User: What is the target, and where does the binder sit?

Reply: It is a stage 0 sporulation protein A homolog from a Lachnospiraceae bacterium, possibly a single domain. The site combines a hydrophobic patch, exposed backbone and charged edges.

User: Here are the starting sequences.

Target: MPVRILVIDDEKPLLHMMTDTLHRVCSKQDEIVSFSSAKELRRCEDRHFDVAFIDVRLGNISGVTFAKELLKDSPKCNIIYVTADDTVQAGIFSTRPSGYILKPYTDEEIRAELDNLRYPVSK

Minibinder, 67 residues: ESMREARRRIRRAVAGMSRDEAERMLRWLDEDGYRLLRGRSSRERRELMRLLQDLYDRLYYKLYYDN

The two are predicted to dock like this:
């Protein structure tokens, strides 16, 4: 079964960089959905995701807050936070994340996180 | 192997804490614990994150589910 992957980052060049990385690393059958804002989740018809790459800083809100909203509909989603080294990241453990990636990242780092998910992905 | 030893140490440490100690550690971990992930390789970060999550879960269980 294809894996359904969310990417969210309010800085569009960084959003594009992550989606490009995922297209290189993932199966062509996998579905990659990208949001540039947290509001897009409320407008998304299918809110079930197997993996979510979430920038900890999403404009005026925390990526942790976004992850909590996502987990209401996808309680077994593998949350992978993506952040700069100097960003404050209170509360990450309450979302039981699968991973935590520092920018800049490599294709190998993204591949490793996808190979070491905390929760099994659906068929 | 070293992960299993670390998890055993975490289990014993949490079991020996008073409720006050557990509350303080849970709050510190929630507010500041991510700082321990800095300056590490990708593999080290993933492994440490999993240990800190085990600690968080055990503290949470002790405070809210354990009598």
């Amino acid at each position: 079964m294809p894996v359904r992957i969310l990417v969210i980052d309010d800085e569009k060049p960084l959003l594009h960089m992550m989606t490009d990385t995922l297209h290189r690393v993932c199966s062509k059958q996998d579905e990659i959905v990208s949001f540039s804002s947290a509001k897009e989740l409320r407008r998304c018809e299918d809110r079930h995701f197997d993996v979510a790459f979430i920038d900890v800083r999403l404009g005026n809100i925390s990526g942790v807050t976004f992850a909590k909203e996502l987990l209401k509909d996808s309680p077994k989603c593998n949350i992978i936070y993506v952040t700069a080294d100097d960003t404050v990241q209170a509360g990450i453990f309450s979302t039981r994340p699968s991973g935590y990636i520092l920018k800049p990242y490599t294709d190998e780092e993204i591949r490793a996180e996808l190979d070491n998910l905390r929760y099994p992905v659906s068929k | 192997e070293s992960m299993r030893e670390a998890r055993r140490r975490i289990r014993r440490a949490v079991a020996g804490m008073s409720r006050d100690e557990a509350e303080r550690m849970l709050r510190w971990l929630d507010e500041d614990g991510y700082r321990l992930l800095r300056g590490r390789s990708s593999r080290e970060r993933r492994e440490l994150m999993r240990l800190l999550q085990d600690l968080y879960d055990r503290l949470y269980y002790k405070l809210y589910y354990d009598n």

Reply: The binder's second and third helices face target Phe93, Tyr100 and their neighbours. Every structure and binding change here is computed, with no measurement to confirm it. Mutations always refer to the binder.

User: Loop residue Ser41 has no steady target contact. Is p.Ser41Arg a stronger binder?

Reply: No, it is predicted to bind about as well. Arginine finds no lasting partner either.

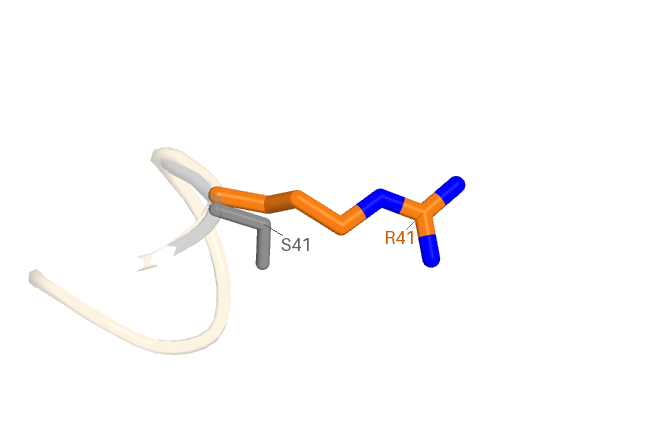
The p.Ser41Arg site has no target residue close enough to draw; close-ups show old side chains gray, new ones orange and target residues blue. Only one of the repeated predictions is pictured each time, with dashes for its possible hydrogen bonds; a bond that most other predictions lack is treated as absent in the text.

User: Tyr34, in helix 2, touches target Val88, Gln89 and Ile92. Does p.Tyr34Phe tighten or loosen the complex?

Reply: Neither, in the model. The ring trades target Gln89 for Tyr100, and the hydroxyl seems dispensable.

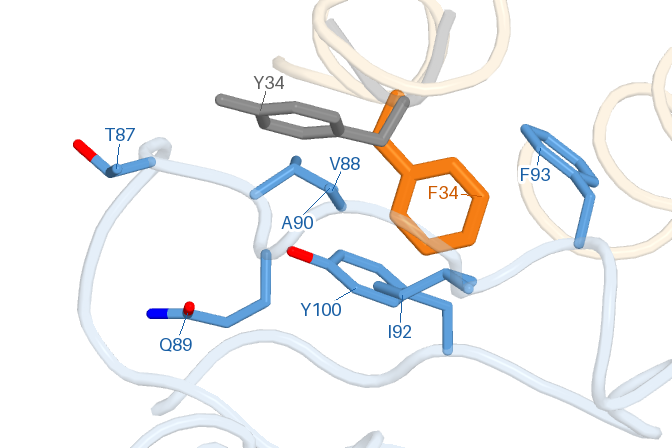
The p.Tyr34Phe mutation with target Val88, Gln89, Ile92 and Tyr100.

User: Also in helix 2, Asp30 shares a backbone hydrogen bond with target Gly91, and Leu37 touches target Tyr100. Are p.Asp30Pro, p.Tyr34Trp and p.Leu37Ser together tolerated without loss of affinity?

Reply: No, predicted affinity falls. Pro30 and Trp34 reach target Phe93, but the Gly91 bond disappears and Ser37 loses contact. Proline's missing amide hydrogen or the lost leucine packing could be responsible.

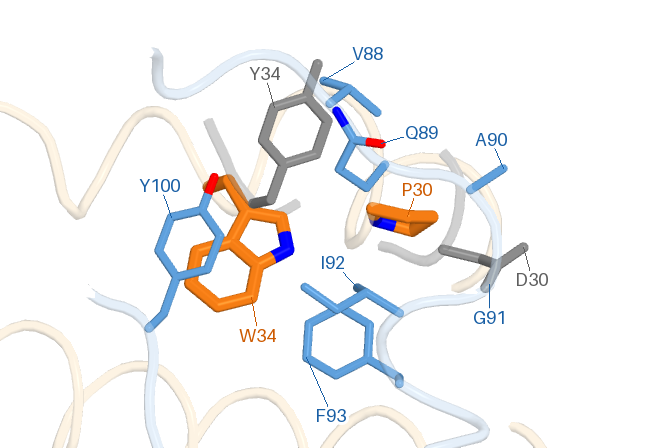
The p.Tyr34Trp and p.Asp30Pro mutations with target Gly91, Ile92, Phe93 and Tyr100.

User: Glu31 grazes target Ala90. In helix 3, Arg46 pairs with target Glu113 and touches Asn116, while Met49 covers target Pro97 through Gly99. How does p.Glu31Ser with p.Arg46Glu and p.Met49Glu rank against the parent sequence?

Reply: The parent is predicted to bind far more strongly, and the candidate has no reliable placement. Glu46 might repel target Glu113, and Glu49 might bury a charge, but neither is tested alone.

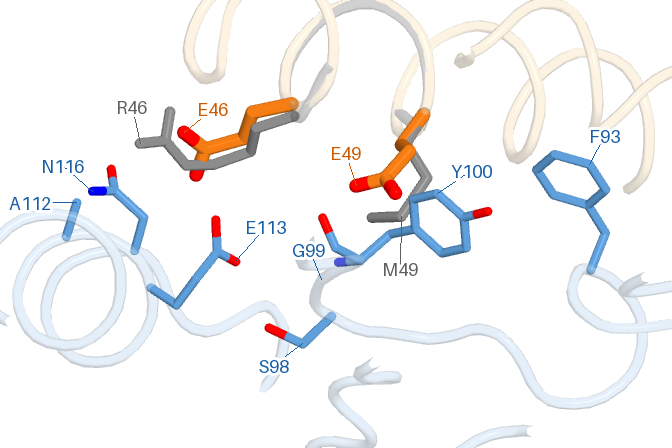
The p.Met49Glu and p.Arg46Glu mutations, overlaid on the parent's pose, with target Gly99, Tyr100 and Glu113.

User: At positions facing target Gly91, Ile92 and Pro97, do p.Asp30Ser, p.Tyr34Leu and p.Met49Phe make a stronger binder?

Reply: No, predicted binding is similar. Leu34 and Phe49 both reach target Phe93 and Tyr100, but Ser30 loses the Gly91 bond and Arg46 its salt bridge. Gains and losses may cancel.

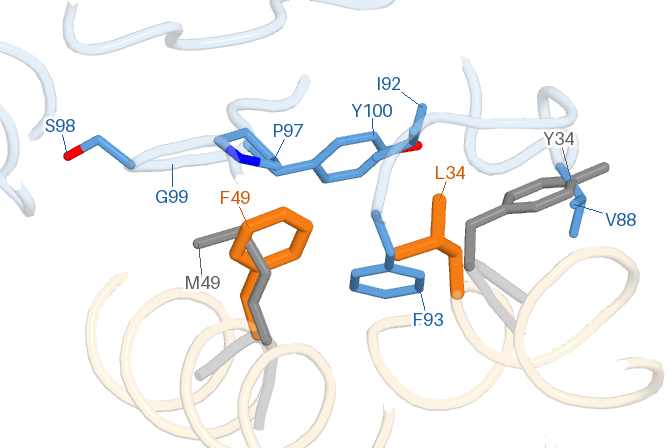
The p.Met49Phe and p.Tyr34Leu mutations with target Ile92, Phe93, Pro97 and Tyr100.

User: Leu29, in helix 2, rests on target Phe93. Does p.Leu29Val tighten or loosen the complex?

Reply: The modelled complex is about as tight. Valine keeps that contact, so a smaller hydrophobic group apparently suffices.

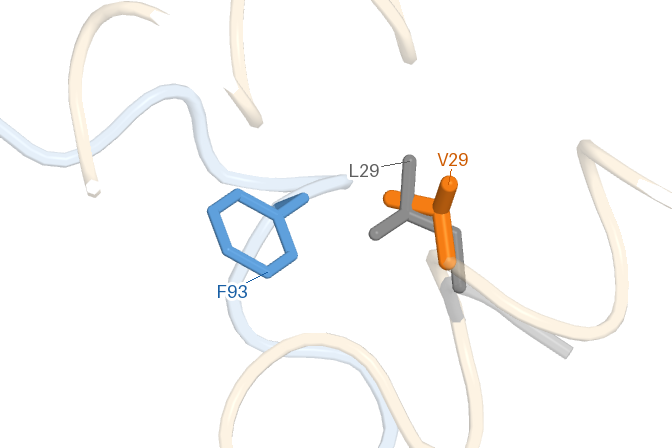
The p.Leu29Val mutation beside target Phe93.

User: Arg50, in helix 3, hydrogen-bonds to the backbone of target Ser98 and Asn116, near positively charged Arg118. Is p.Arg50Tyr tolerated alongside p.Leu29Lys and p.Asp30Gln?

Reply: No, predicted affinity drops sharply, with no trustworthy pose. Losing arginine's backbone bonds or putting lysine against target Phe93 could each hurt, though the blame cannot be assigned.

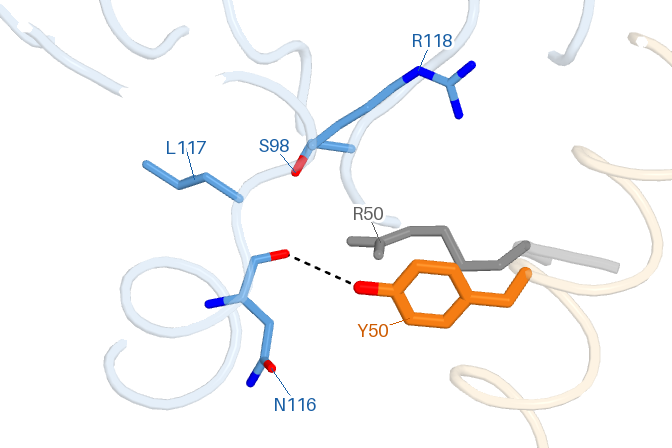
The p.Arg50Tyr mutation with target Ser98, Asn116 and Arg118.

User: Arg45, in helix 3, pairs with target Glu109, touches Leu102 and bonds to Tyr100's backbone. Which ranks higher, p.Arg45Met or the parent?

Reply: The parent is expected to bind more strongly. Methionine keeps only the Leu102 contact, and the binder shifts. Arginine's charged tip probably helps position the helix.

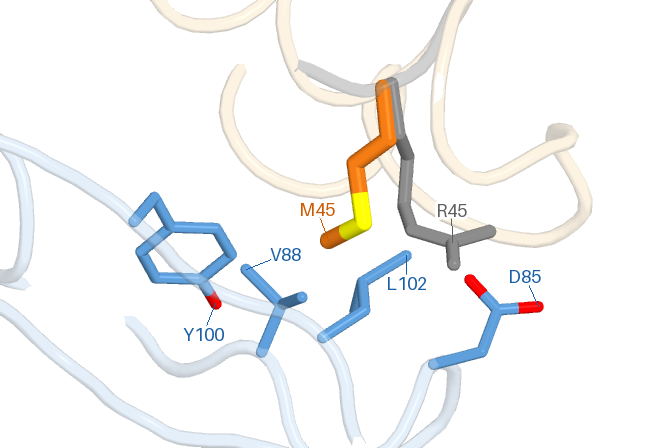
The p.Arg45Met mutation with target Val88, Tyr100 and Leu102, the old binder overlaid on the new pose.

User: The parent is still the starting sequence, with Leu29, Tyr34 and Met49 around the target's hydrophobic patch. Do p.Leu29Val, p.Tyr34Leu and p.Met49Phe make a stronger binder?

Reply: Yes, it is predicted to be stronger, and this candidate becomes the parent sequence. Val29 stays on target Phe93, Leu34 adds Phe93 and Tyr100, and Phe49 spans target Ile92, Phe93, Pro97, Gly99 and Tyr100. Fuller hydrophobic packing plausibly helps. Yet Leu34 and Phe49 bring no gain in the earlier candidate with Ser30 and Leu29, so context matters. Here Asp30 remains and hydrogen-bonds to target Gly91's backbone.

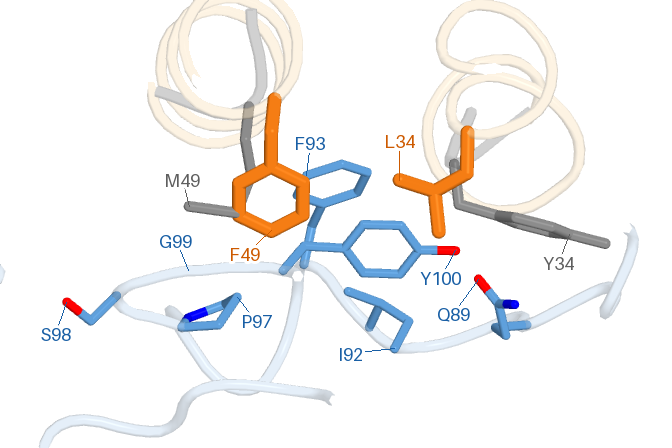
The p.Tyr34Leu and p.Met49Phe mutations with target Ile92, Phe93, Pro97 and Tyr100.

User: Arg43, in helix 3, has no regular target partner. Does p.Arg43Ala tighten or loosen the complex?

Reply: Neither, computationally. Alanine also stays clear of the target.

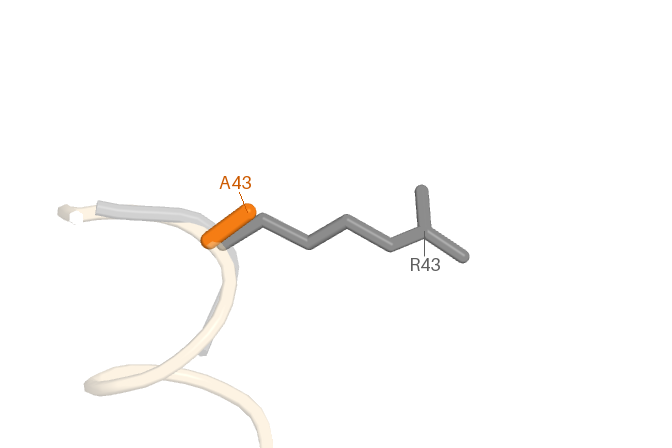
The p.Arg43Ala site, with no target residue near enough to show.

User: Gln53, in helix 3, touches target Phe93 and bonds to its backbone. Is p.Gln53Glu tolerated?

Reply: Yes, with predicted affinity about unchanged. Glutamate keeps the packing and exchanges the hydrogen bond for a salt bridge to target Arg118, apparently an even trade.

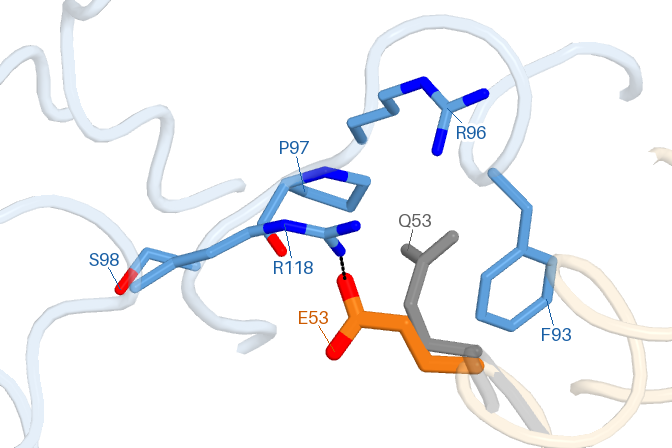
The p.Gln53Glu mutation with target Phe93, Arg96 and Arg118.

User: One turn along, Tyr56 lies against target Phe93 and Ser94. How does p.Tyr56Gln rank against the parent?

Reply: The parent is far stronger in the prediction. Glutamine still touches target Phe93 and bonds to its backbone and to Arg118, but leaves Ser94, and binder Arg45 loses its salt bridge. New hydrogen bonds seem a poor substitute for a broad aromatic face.

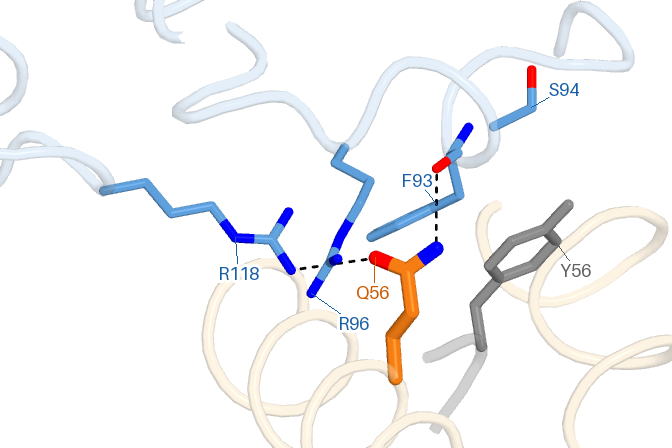
The p.Tyr56Gln mutation with target Phe93, Ser94 and Arg118.

User: Ser42 touches and hydrogen-bonds to target Glu109. Is p.Ser42Pro a stronger binder?

Reply: No, expected binding is comparable. Proline keeps the contact without the bond, and probably fits because this is the start of helix 3.

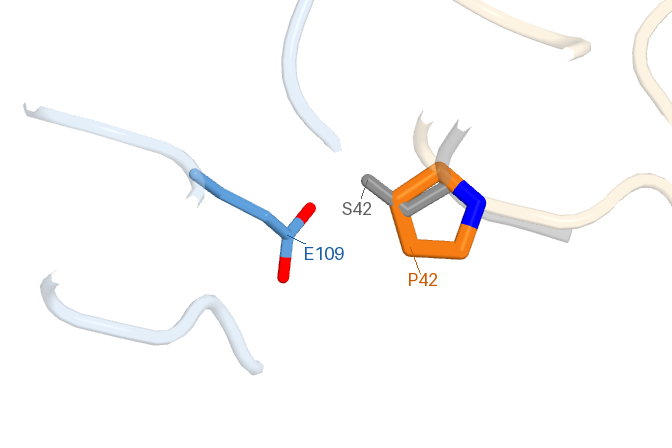
The p.Ser42Pro mutation beside target Glu109.

User: Returning to Gln53 and its bond to target Phe93, does p.Gln53Ala tighten or loosen the complex?

Reply: It tightens the modelled complex and joins the parent sequence. Alanine loses the bond but still touches Phe93, while binder Arg46 gains packing on target Ala112 and Glu113, and binder Arg50 on target Arg118. Since glutamate gives no gain here, a small, helix-favoring residue may let the helix seat better.

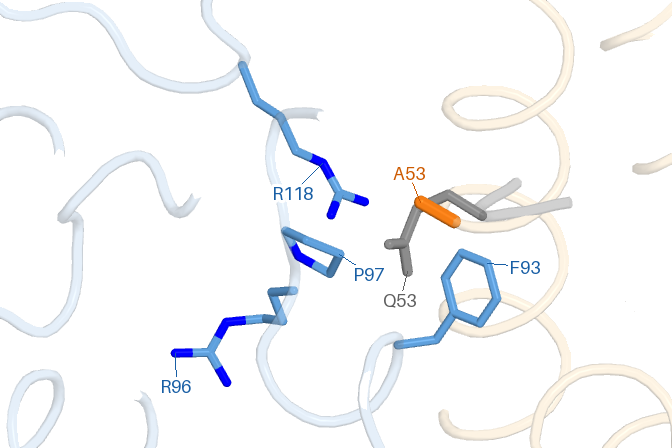
The p.Gln53Ala mutation with target Phe93, Arg96 and Pro97.

User: Leu36, in helix 2, makes no consistent target contact. Is p.Leu36Ala tolerated?

Reply: Yes, computed affinity holds without improving. Alanine likewise stays outside the interface.

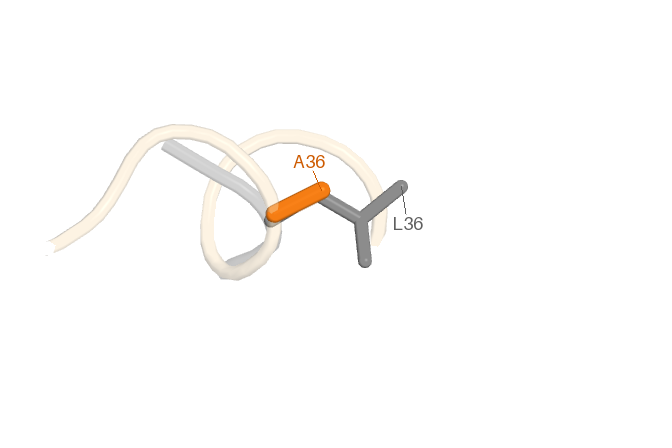
The p.Leu36Ala site, with no target residue within drawing range.

User: Leu37 touches target Tyr100, Phe49 spans the hydrophobic patch, and Tyr56 covers target Phe93 and Ser94. How does p.Leu37Phe with p.Phe49Thr and p.Tyr56Glu rank?

Reply: The parent is predicted to bind much more strongly. Phe37 adds target Phe93 and Glu56 keeps its neighbours, but Thr49 retains only target Pro97. Removing the rings at 49 and 56 is a likely cause, although these mutations are not separated.

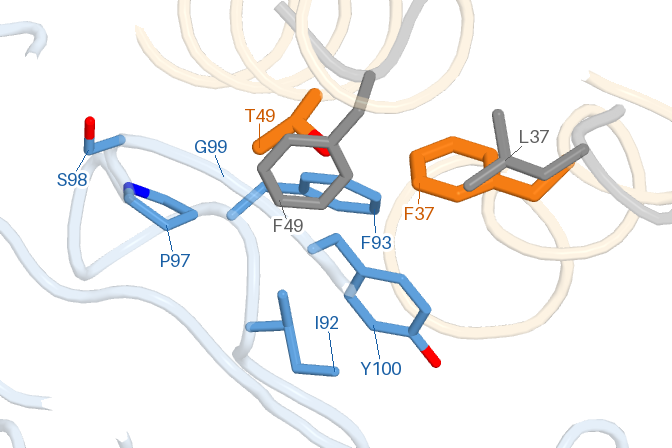
The p.Phe49Thr and p.Leu37Phe mutations with target Ile92, Phe93, Pro97 and Tyr100.

User: Arg11, in helix 1, has no stable target contact. Is p.Arg11Ala a stronger binder?

Reply: No, predicted binding is much the same, and alanine gains no contact.

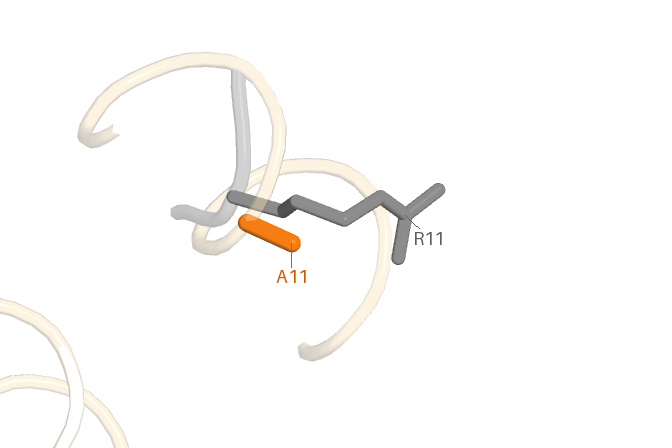
The p.Arg11Ala site, with no target residue close enough to include.

User: Which design is best overall?

Reply: The one carrying p.Leu29Val, p.Tyr34Leu, p.Met49Phe and p.Gln53Ala. It is predicted to bind far better than the start, with a confidently modelled interface.

Final sequence: ESMREARRRIRRAVAGMSRDEAERMLRWVDEDGLRLLRGRSSRERRELFRLLADLYDRLYYKLYYDN

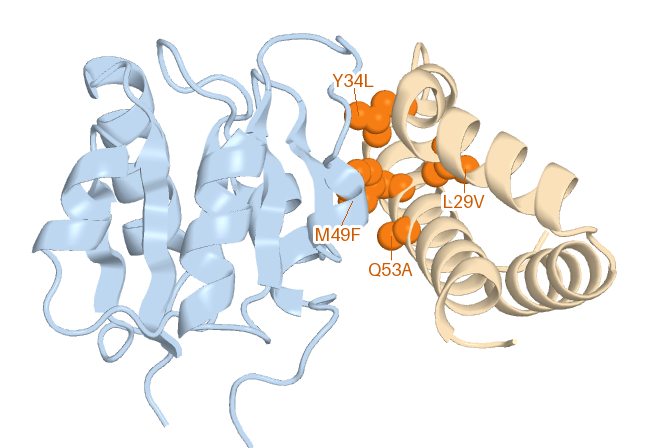
The whole final complex, with the target pale blue, the binder pale orange and side chains differing from the start as orange spheres.

User: What does this target want from a binder?

Reply: The predictions favor hydrophobic cover around target Phe93, supplied by binder Val29, Leu34, Phe49, Leu52, a small Ala53 and an aromatic Tyr56, with binder Leu37 on target Tyr100. Around that core, they favor keeping binder Arg45 paired with target Glu109. The best design also retains binder Asp30 and Arg50 bonded to target backbone, binder Arg46 against target Glu113, and binder Asp54 and Asp57 paired with target Arg118.

They disfavor swapping Arg45 for methionine or Tyr56 for glutamine. Less certainly, because the mutations come in groups, they argue against charge at 29, acid at 46, polar residues at 37 or 49, proline at 30 and tyrosine at 50. The substitutions at binder positions 11, 36, 41 and 43, which lack steady contacts, offer no predicted gain.